User: The target is a YwpF-like protein from Bacillaceae. The site lies mostly on β-strands where hydrophobic side chains sit among charged ones, so a binder has to cover nonpolar surface without stranding charges away from water. How does a nanobody cope?

Target sequence: MKTFKLISLEVLEKYGDELQSKEIDLFDGLIIDREVDSKRWLIECYIPKKNMEFFKEKKSKNQEIVVQVRITKQTNPKATIVAMVRDVNEIEEHMNVILMGNMVNREREQVEKMLQELIEAGYQGESLLNKFKSKNQESFF

Starting nanobody: QLQLVESGGGLVQAGGSMRLSCAASRNVDPFILGWHRQAPGKQRELVAKIFRYPPYYADSVKGRFTISRDNTKNTVYLQMNSLKVEDTAVYYCAARDLHTWEYYWGQGTQVTVSS

Co-folded model of the target and the binder:
Amino acid sequence: MKTFKLISLEVLEKYGDELQSKEIDLFDGLIIDREVDSKRWLIECYIPKKNMEFFKEKKSKNQEIVVQVRITKQTNPKATIVAMVRDVNEIEEHMNVILMGNMVNREREQVEKMLQELIEAGYQGESLLNKFKSKNQESFF
Amino acid sequence: QLQLVESGGGLVQAGGSMRLSCAASRNVDPFILGWHRQAPGKQRELVAKIFRYPPYYADSVKGRFTISRDNTKNTVYLQMNSLKVEDTAVYYCAARDLHTWEYYWGQGTQVTVSS
Repeated sequence: MKTFKLISLEVLEKYGDELQSKEIDLFDGLIIDREVDSKRWLIECYIPKKNMEFFKEKKSKNQEIVVQVRITKQTNPKATIVAMVRDVNEIEEHMNVILMGNMVNREREQVEKMLQELIEAGYQGESLLNKFKSKNQESFF
Repeated sequence: QLQLVESGGGLVQAGGSMRLSCAASRNVDPFILGWHRQAPGKQRELVAKIFRYPPYYADSVKGRFTISRDNTKNTVYLQMNSLKVEDTAVYYCAARDLHTWEYYWGQGTQVTVSS
């Protein structure tokens, strides 16, 4: 198991007909290579409490989310992970969340373009992510 | 594969302090460690858990209990201060393996707080 510093975290979501990227303020964060065949990557982060309802809803509905992360250095390119919310905990004025998922072997801009094209083709919610995953089946790690 | 053994329980007067320890049979680095408790006639509840800072605490114990871990000794601790009769329970050590996502439990240790 290998641990790296999580530098930044963004959540990609459909808003109307457009893909939006929402940056989550990180007080602290880690990304862990679990070195397993499925859901290989674990993200643990300490973030503002205002994010609680979003992550609780995704966890309770067992919904995947698309996140963009910067790992180790601010100069590194962003990586994309399709993840499930595994744990959500309120911690005084803040919160902790654990995500677990698979990394996409595509550059950030290519991922965003693909997701935007699928939105324009009418995909949304679970169908959007299922179609995205099917188009990238060989690229997950 | 992971064995957890609690120690440090017993009888204590209200307002007193007690420290629980839990020894693991192997390296705890890949585990979220925690303490649960089960009072007579109640369901088991999460008390505290720790992976990295900060720890999580249940509202009923905030400010009174402190969880800590010593990975070099494969041990997790629960420092319990300002104990109340309501804290009387069997306390269980628990671990979640980040590799397999499996959950492991200790046998439990009795804590009894008398008025």

Expert: At the start, its CDR2 lies over target L30, E44, Y46, D87 and N89, CDR3 reaches target R34, I98 and M100, and CDR1 touches target M1. Numbering runs sequentially along each chain, without an antibody scheme. All structures and binding outcomes here are computer predictions, not measurements. Each design is compared with the template, the best design so far.

User: What do P30→I and P54→M do to the nanobody?

Expert: Predicted affinity increases, and this design becomes the template. In CDR1, I30 touches target M1 as the proline does. In CDR2, M54 keeps target Y46 and extends to E44 and I91, while binder R52 and K62 gain salt bridges to target E44 and E90. Methionine plausibly covers the strands better, though neither mutation is tested alone.

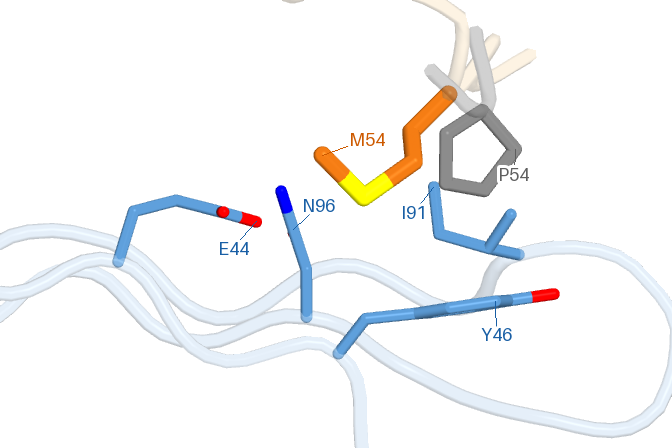
P54→M beside target E44, Y46, I91 and N96, with the old side chain gray, the new one orange and target residues blue. Only one of the repeated predictions is pictured each time, with dashes for its possible hydrogen bonds; some don't hold up in repeat predictions, and the text doesn't count them.

User: And H99→E with W101→D in CDR3?

Expert: The pair is predicted to be beneficial and is carried forward. The pose shifts. Where H99 lies against target M1 and V36, E99 forms a salt bridge with target R34, makes backbone hydrogen bonds to K39 and R86, and touches M100. D101 gives up the tryptophan's packing on target R86, I98 and M100. The new charge pairing may help offset that loss.

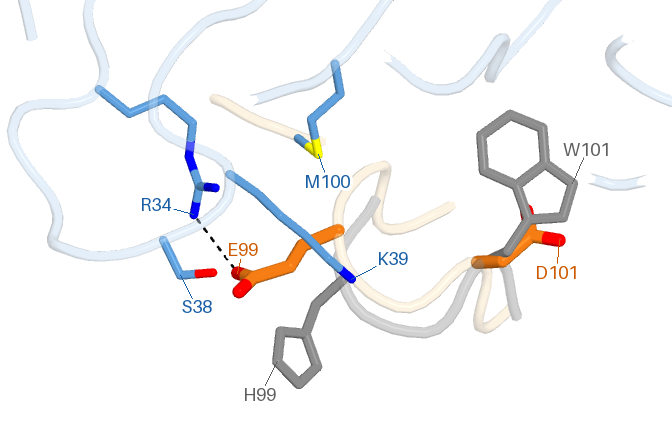
H99→E and W101→D near target R34, S38, K39 and M100, with the old binder laid onto the new pose.

User: What about binder I32→F in CDR1?

Expert: Predicted affinity decreases sharply. Phenylalanine touches the same target residues, D87 and I98, but binder Y56 loses target N89 and binder L98 loses target I98. The larger ring may push neighbouring contacts apart.

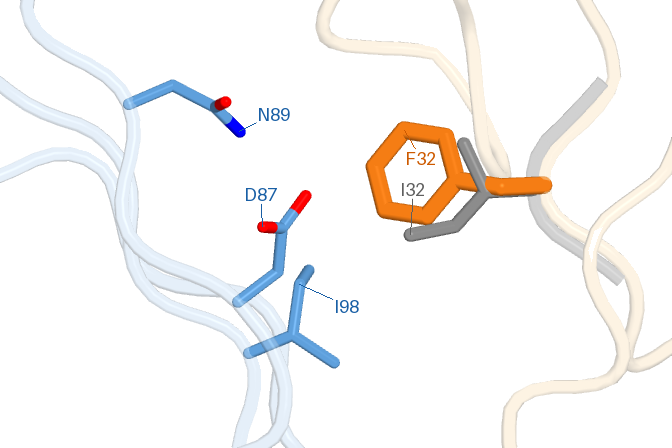
Binder I32→F beside target D87, N89 and I98.

User: How do R52→H and Y56→R fare in CDR2?

Expert: They are predicted to be deleterious. H52 retains target I32 and the backbone hydrogen bond to E44 but loses L30, while R56 still rests on target N89. Either the reduced packing or the replacement of a ring by a positive charge could be responsible.

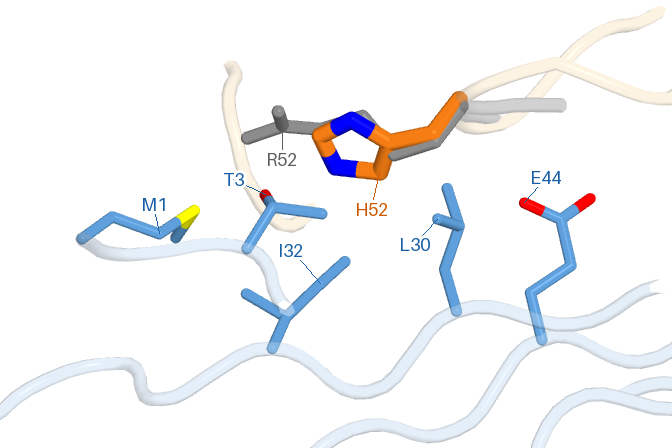
R52→H among target M1, T3, L30, I32 and E44.

User: What happens with E99→Q?

Expert: There is a large decrease in predicted affinity. Glutamine hydrogen-bonds with target R34, but the salt bridge and the contacts with target K39, R86 and M100 disappear. Since the two side chains are nearly the same size, the negative charge appears to be what matters.

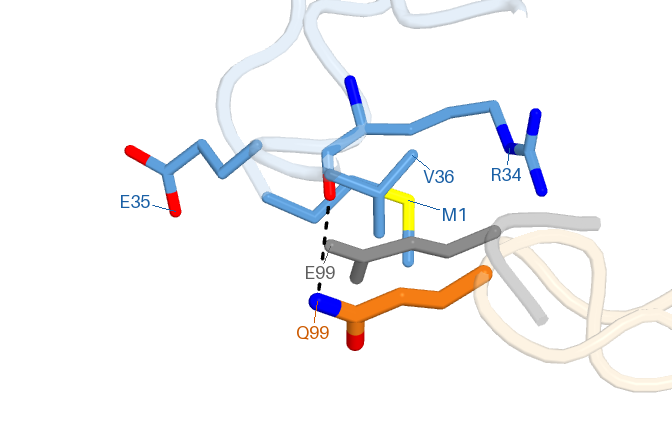
E99→Q near target M1, R34, E35 and V36, with the old binder laid onto the new pose.

User: And R52→K?

Expert: This mutation is predicted to be neutral, so the template keeps arginine. Lysine offers a similarly long chain to target L30 and I32 and preserves the backbone hydrogen bond to E44. Binder M54 loses its own backbone bond to target E44, apparently at little cost.

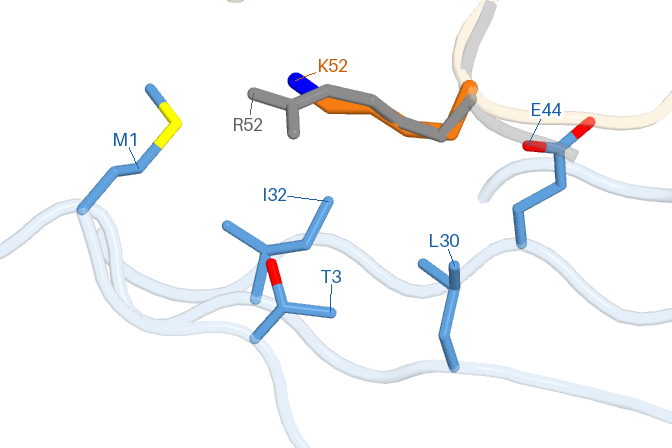
R52→K among target M1, T3, L30, I32 and E44.

User: What of R96→F with E99→T in CDR3?

Expert: The design is predicted to be strongly deleterious. Its placement on the target is too uncertain to read contacts from. In the template, R96 and E99 form salt bridges with target D87 and R34, respectively, and neither replacement can do so. That fits the E99→Q result without separating the two mutations.

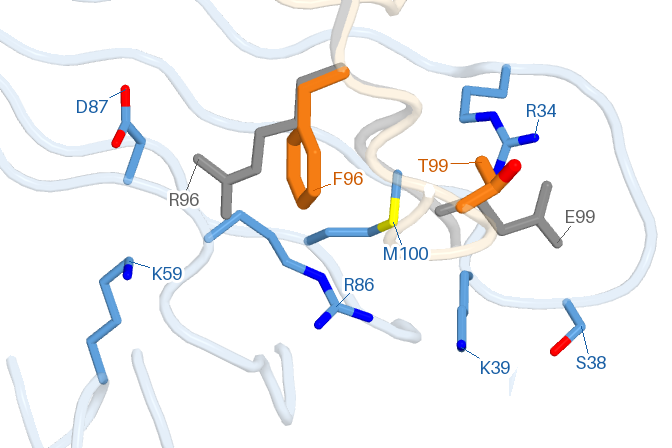
R96→F and E99→T near target R34, K39, R86 and D87, with the variant laid onto the earlier design's pose.

User: How about binder I32→H with F51→I?

Expert: Predicted affinity decreases greatly. The pose shifts, and H32 trades packing on target D87 and I98 for a hydrogen bond to E44. F51 in CDR2 covers target I32, L42, E44 and I98, whereas I51 sits by N89, I91 and N96. The salt bridge from binder K49 to target D87 also breaks. The original pair probably helps seat the nanobody on the hydrophobic patch.

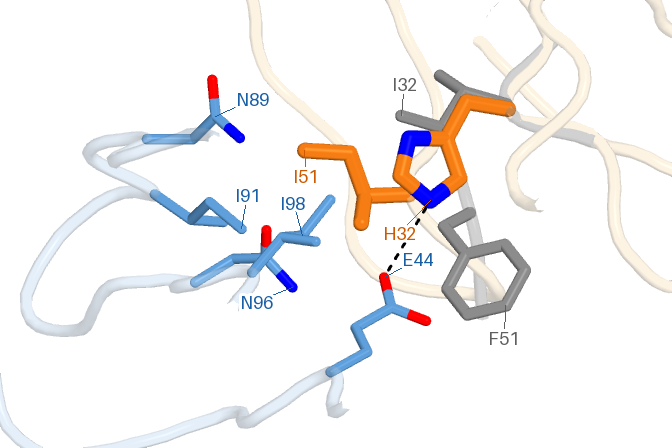
Binder I32→H and F51→I near target E44, N89, I91, N96 and I98, with the old binder laid onto the new pose.

User: What do D29→R and Y56→N do?

Expert: Together they are predicted to be highly deleterious. R29 in CDR1 still touches target M1, and N56 keeps target N89 while adding a hydrogen bond to the E90 backbone. However, binder I32 loses target I98, and binder R52 loses its backbone bond to target E44. Those losses may outweigh the added bond.

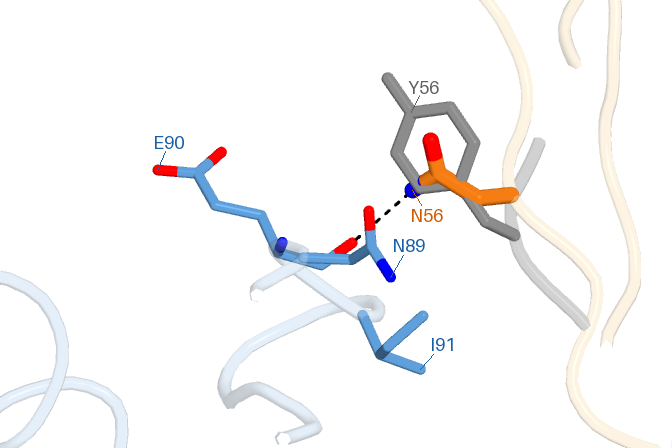
Y56→N beside target N89, E90 and I91.

User: And R52→V with R96→Y?

Expert: Predicted affinity is essentially unchanged, and the template stays. V52 loses target I32 but holds L30 and the backbone bond to E44. Y96 only grazes target R86, giving up the salt bridge to D87 but also removing a positive charge near target K59. Those effects may cancel, and neither arginine seems indispensable.

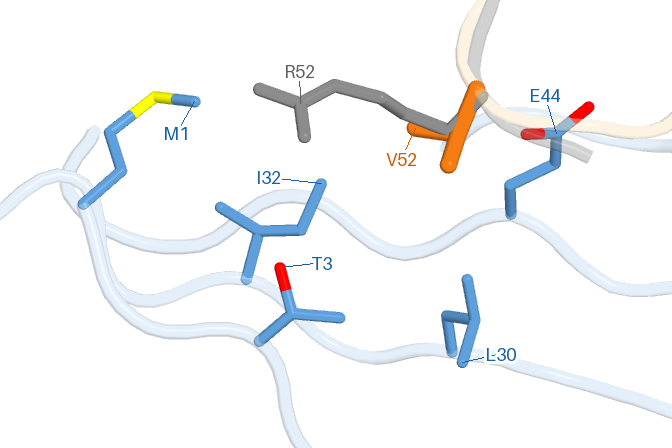
R52→V among target M1, T3, L30, I32 and E44.

User: What about Y53→K in CDR2?

Expert: It is predicted to be deleterious. Tyrosine lies against target D28 and E44, hydrogen-bonding to the first and making a backbone bond to the second. Lysine finds no lasting contact despite those nearby acids, which suggests that opposite charge cannot replace packing here.

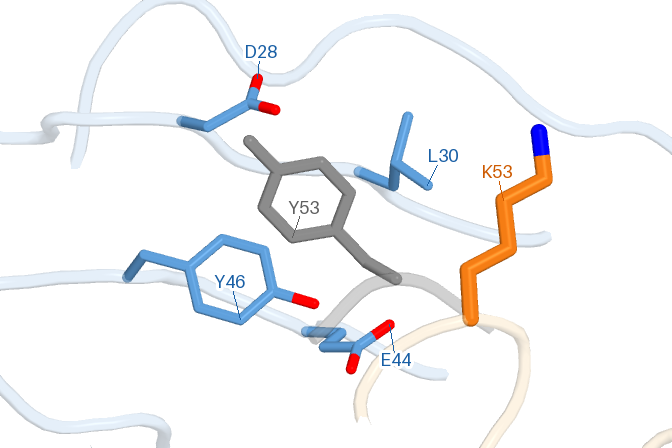
Y53→K beside target D28, L30, E44 and Y46.

User: How does F51→W with Y56→N fare?

Expert: Predicted affinity decreases steeply. W51 keeps target L42, E44 and I98 but loses I32, and N56 remains on target N89. Binder I32 and R52 lose the same contacts as in the other Y56→N design, so the shared mutation is a suspect, although tryptophan's bulk may contribute.

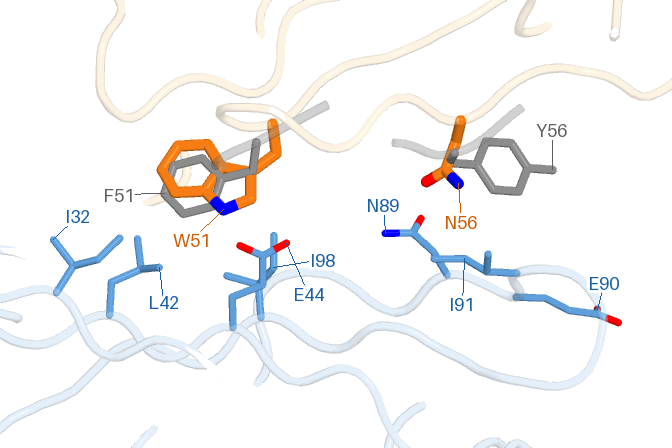
F51→W and Y56→N near target I32, L42, E44, N89 and I98.

User: And M54→R with L98→E?

Expert: This pair is predicted to be severely deleterious. No reliable pose emerges. In the template, M54 covers target Y46, I91 and N96, and L98 in CDR3 lies against target R86 and I98. Burying charges at these packing positions may be costly, but the share of each mutation is unknown.

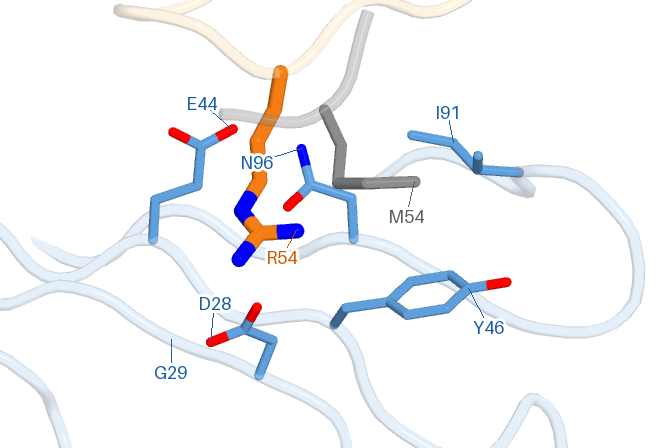
M54→R near target E44, Y46, I91 and N96, with the variant laid onto the earlier design's pose.

User: What does K49→T do in CDR2?

Expert: It brings a large decrease in predicted affinity. Lysine forms a salt bridge with target D87 and a hydrogen bond with N89. Threonine keeps neither, presumably because it lacks both the reach and the charge.

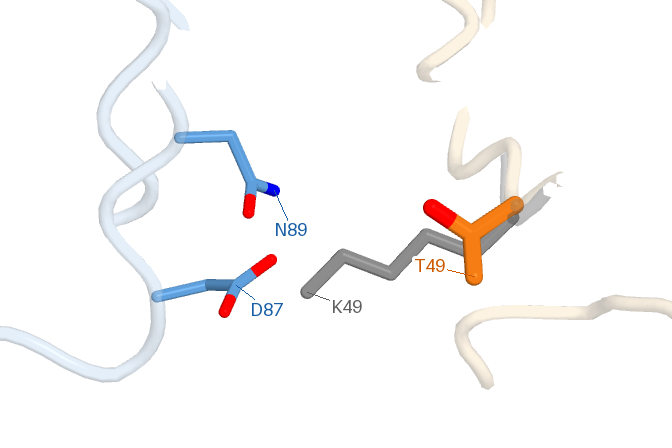
K49→T beside target D87 and N89.

User: What about binder I32→R with R96→Y?

Expert: The combination is predicted to be strongly deleterious. R32 gains a salt bridge to target D87 but abandons I98. Y96 loses its own bridge to target D87 while still bonding to the R86 backbone. Because R96→Y also appears in a neutral design, arginine at binder position 32 is the likelier cause.

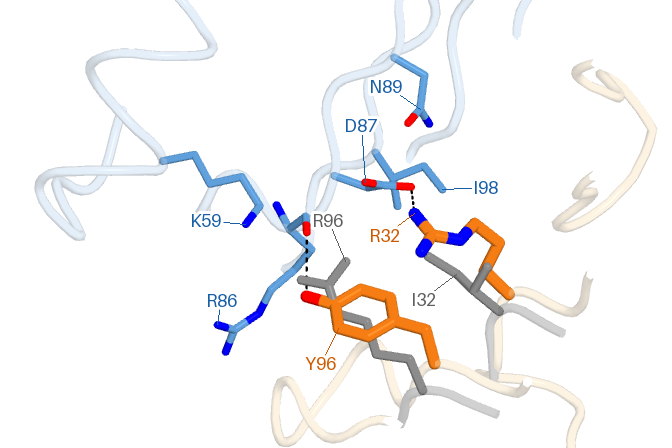
Binder I32→R and R96→Y near target K59, R86, D87, N89 and I98.

User: And Y53→L?

Expert: Predicted affinity increases, and L53 enters the template. Leucine gives up the hydrogen bond to target D28, but retains the packing on D28 and E44 and the backbone bond, and adds target G29 and L30. A compact nonpolar side chain seems to fit this strand more closely.

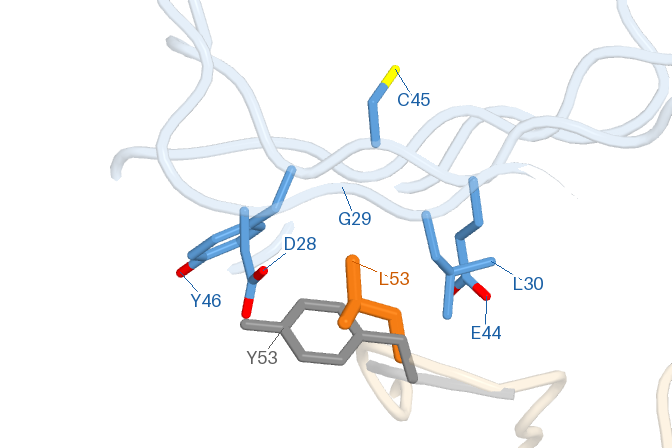
Y53→L among target D28, G29, L30, E44, C45 and Y46.

User: How do D29→I and L53→H fare?

Expert: Predicted affinity decreases sharply. I29 touches target M1 just as aspartate does, but H53 has no stable partner, and binder R52 loses its backbone bond to target E44. The resemblance to Y53→K points to position 53, though D29→I is not tested separately.

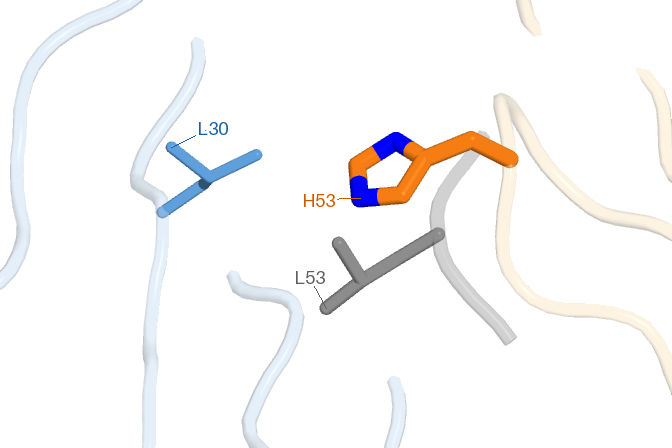
L53→H near target L30, with the old binder laid onto the new pose.

User: Which design ranks highest overall?

Expert: The one carrying P30→I, Y53→L, P54→M, H99→E and W101→D. Its predicted affinity is far above that of the start, and its interface is modelled with confidence.

Its sequence: QLQLVESGGGLVQAGGSMRLSCAASRNVDIFILGWHRQAPGKQRELVAKIFRLMPYYADSVKGRFTISRDNTKNTVYLQMNSLKVEDTAVYYCAARDLETDEYYWGQGTQVTVSS

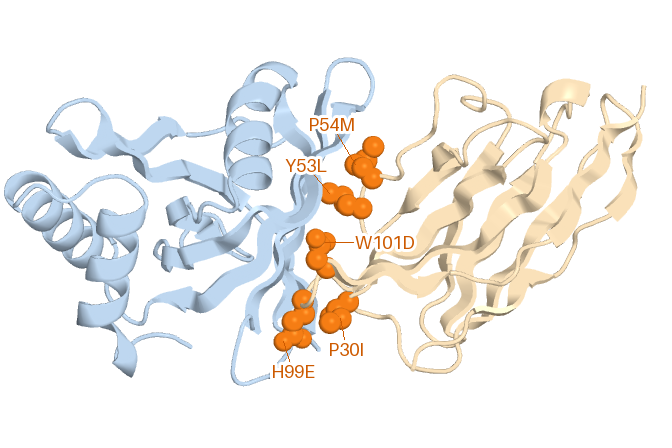
The final complex, with the target pale blue, the binder pale orange and side chains that differ from the start as orange spheres.

User: So what does this target want from a binder?

Expert: The predictions favor a closely fitted nonpolar core. Binder I32, F51 and L98 gather around target I98, binder L53 covers target G29 and L30, and binder M54 lies on target Y46, with CDR2 making backbone hydrogen bonds to target E44. They also favor two charge pairs, each supported by a single mutation: binder K49 with target D87, and binder E99 with target R34.

Binder positions 52 and 96 appear more tolerant. The evidence for keeping F51, M54, Y56 and L98 is less direct, because it comes from paired mutations. The predictions argue against removing the charge at binder position 49 or 99, putting a bulky or polar side chain at 32, or placing lysine or histidine at 53.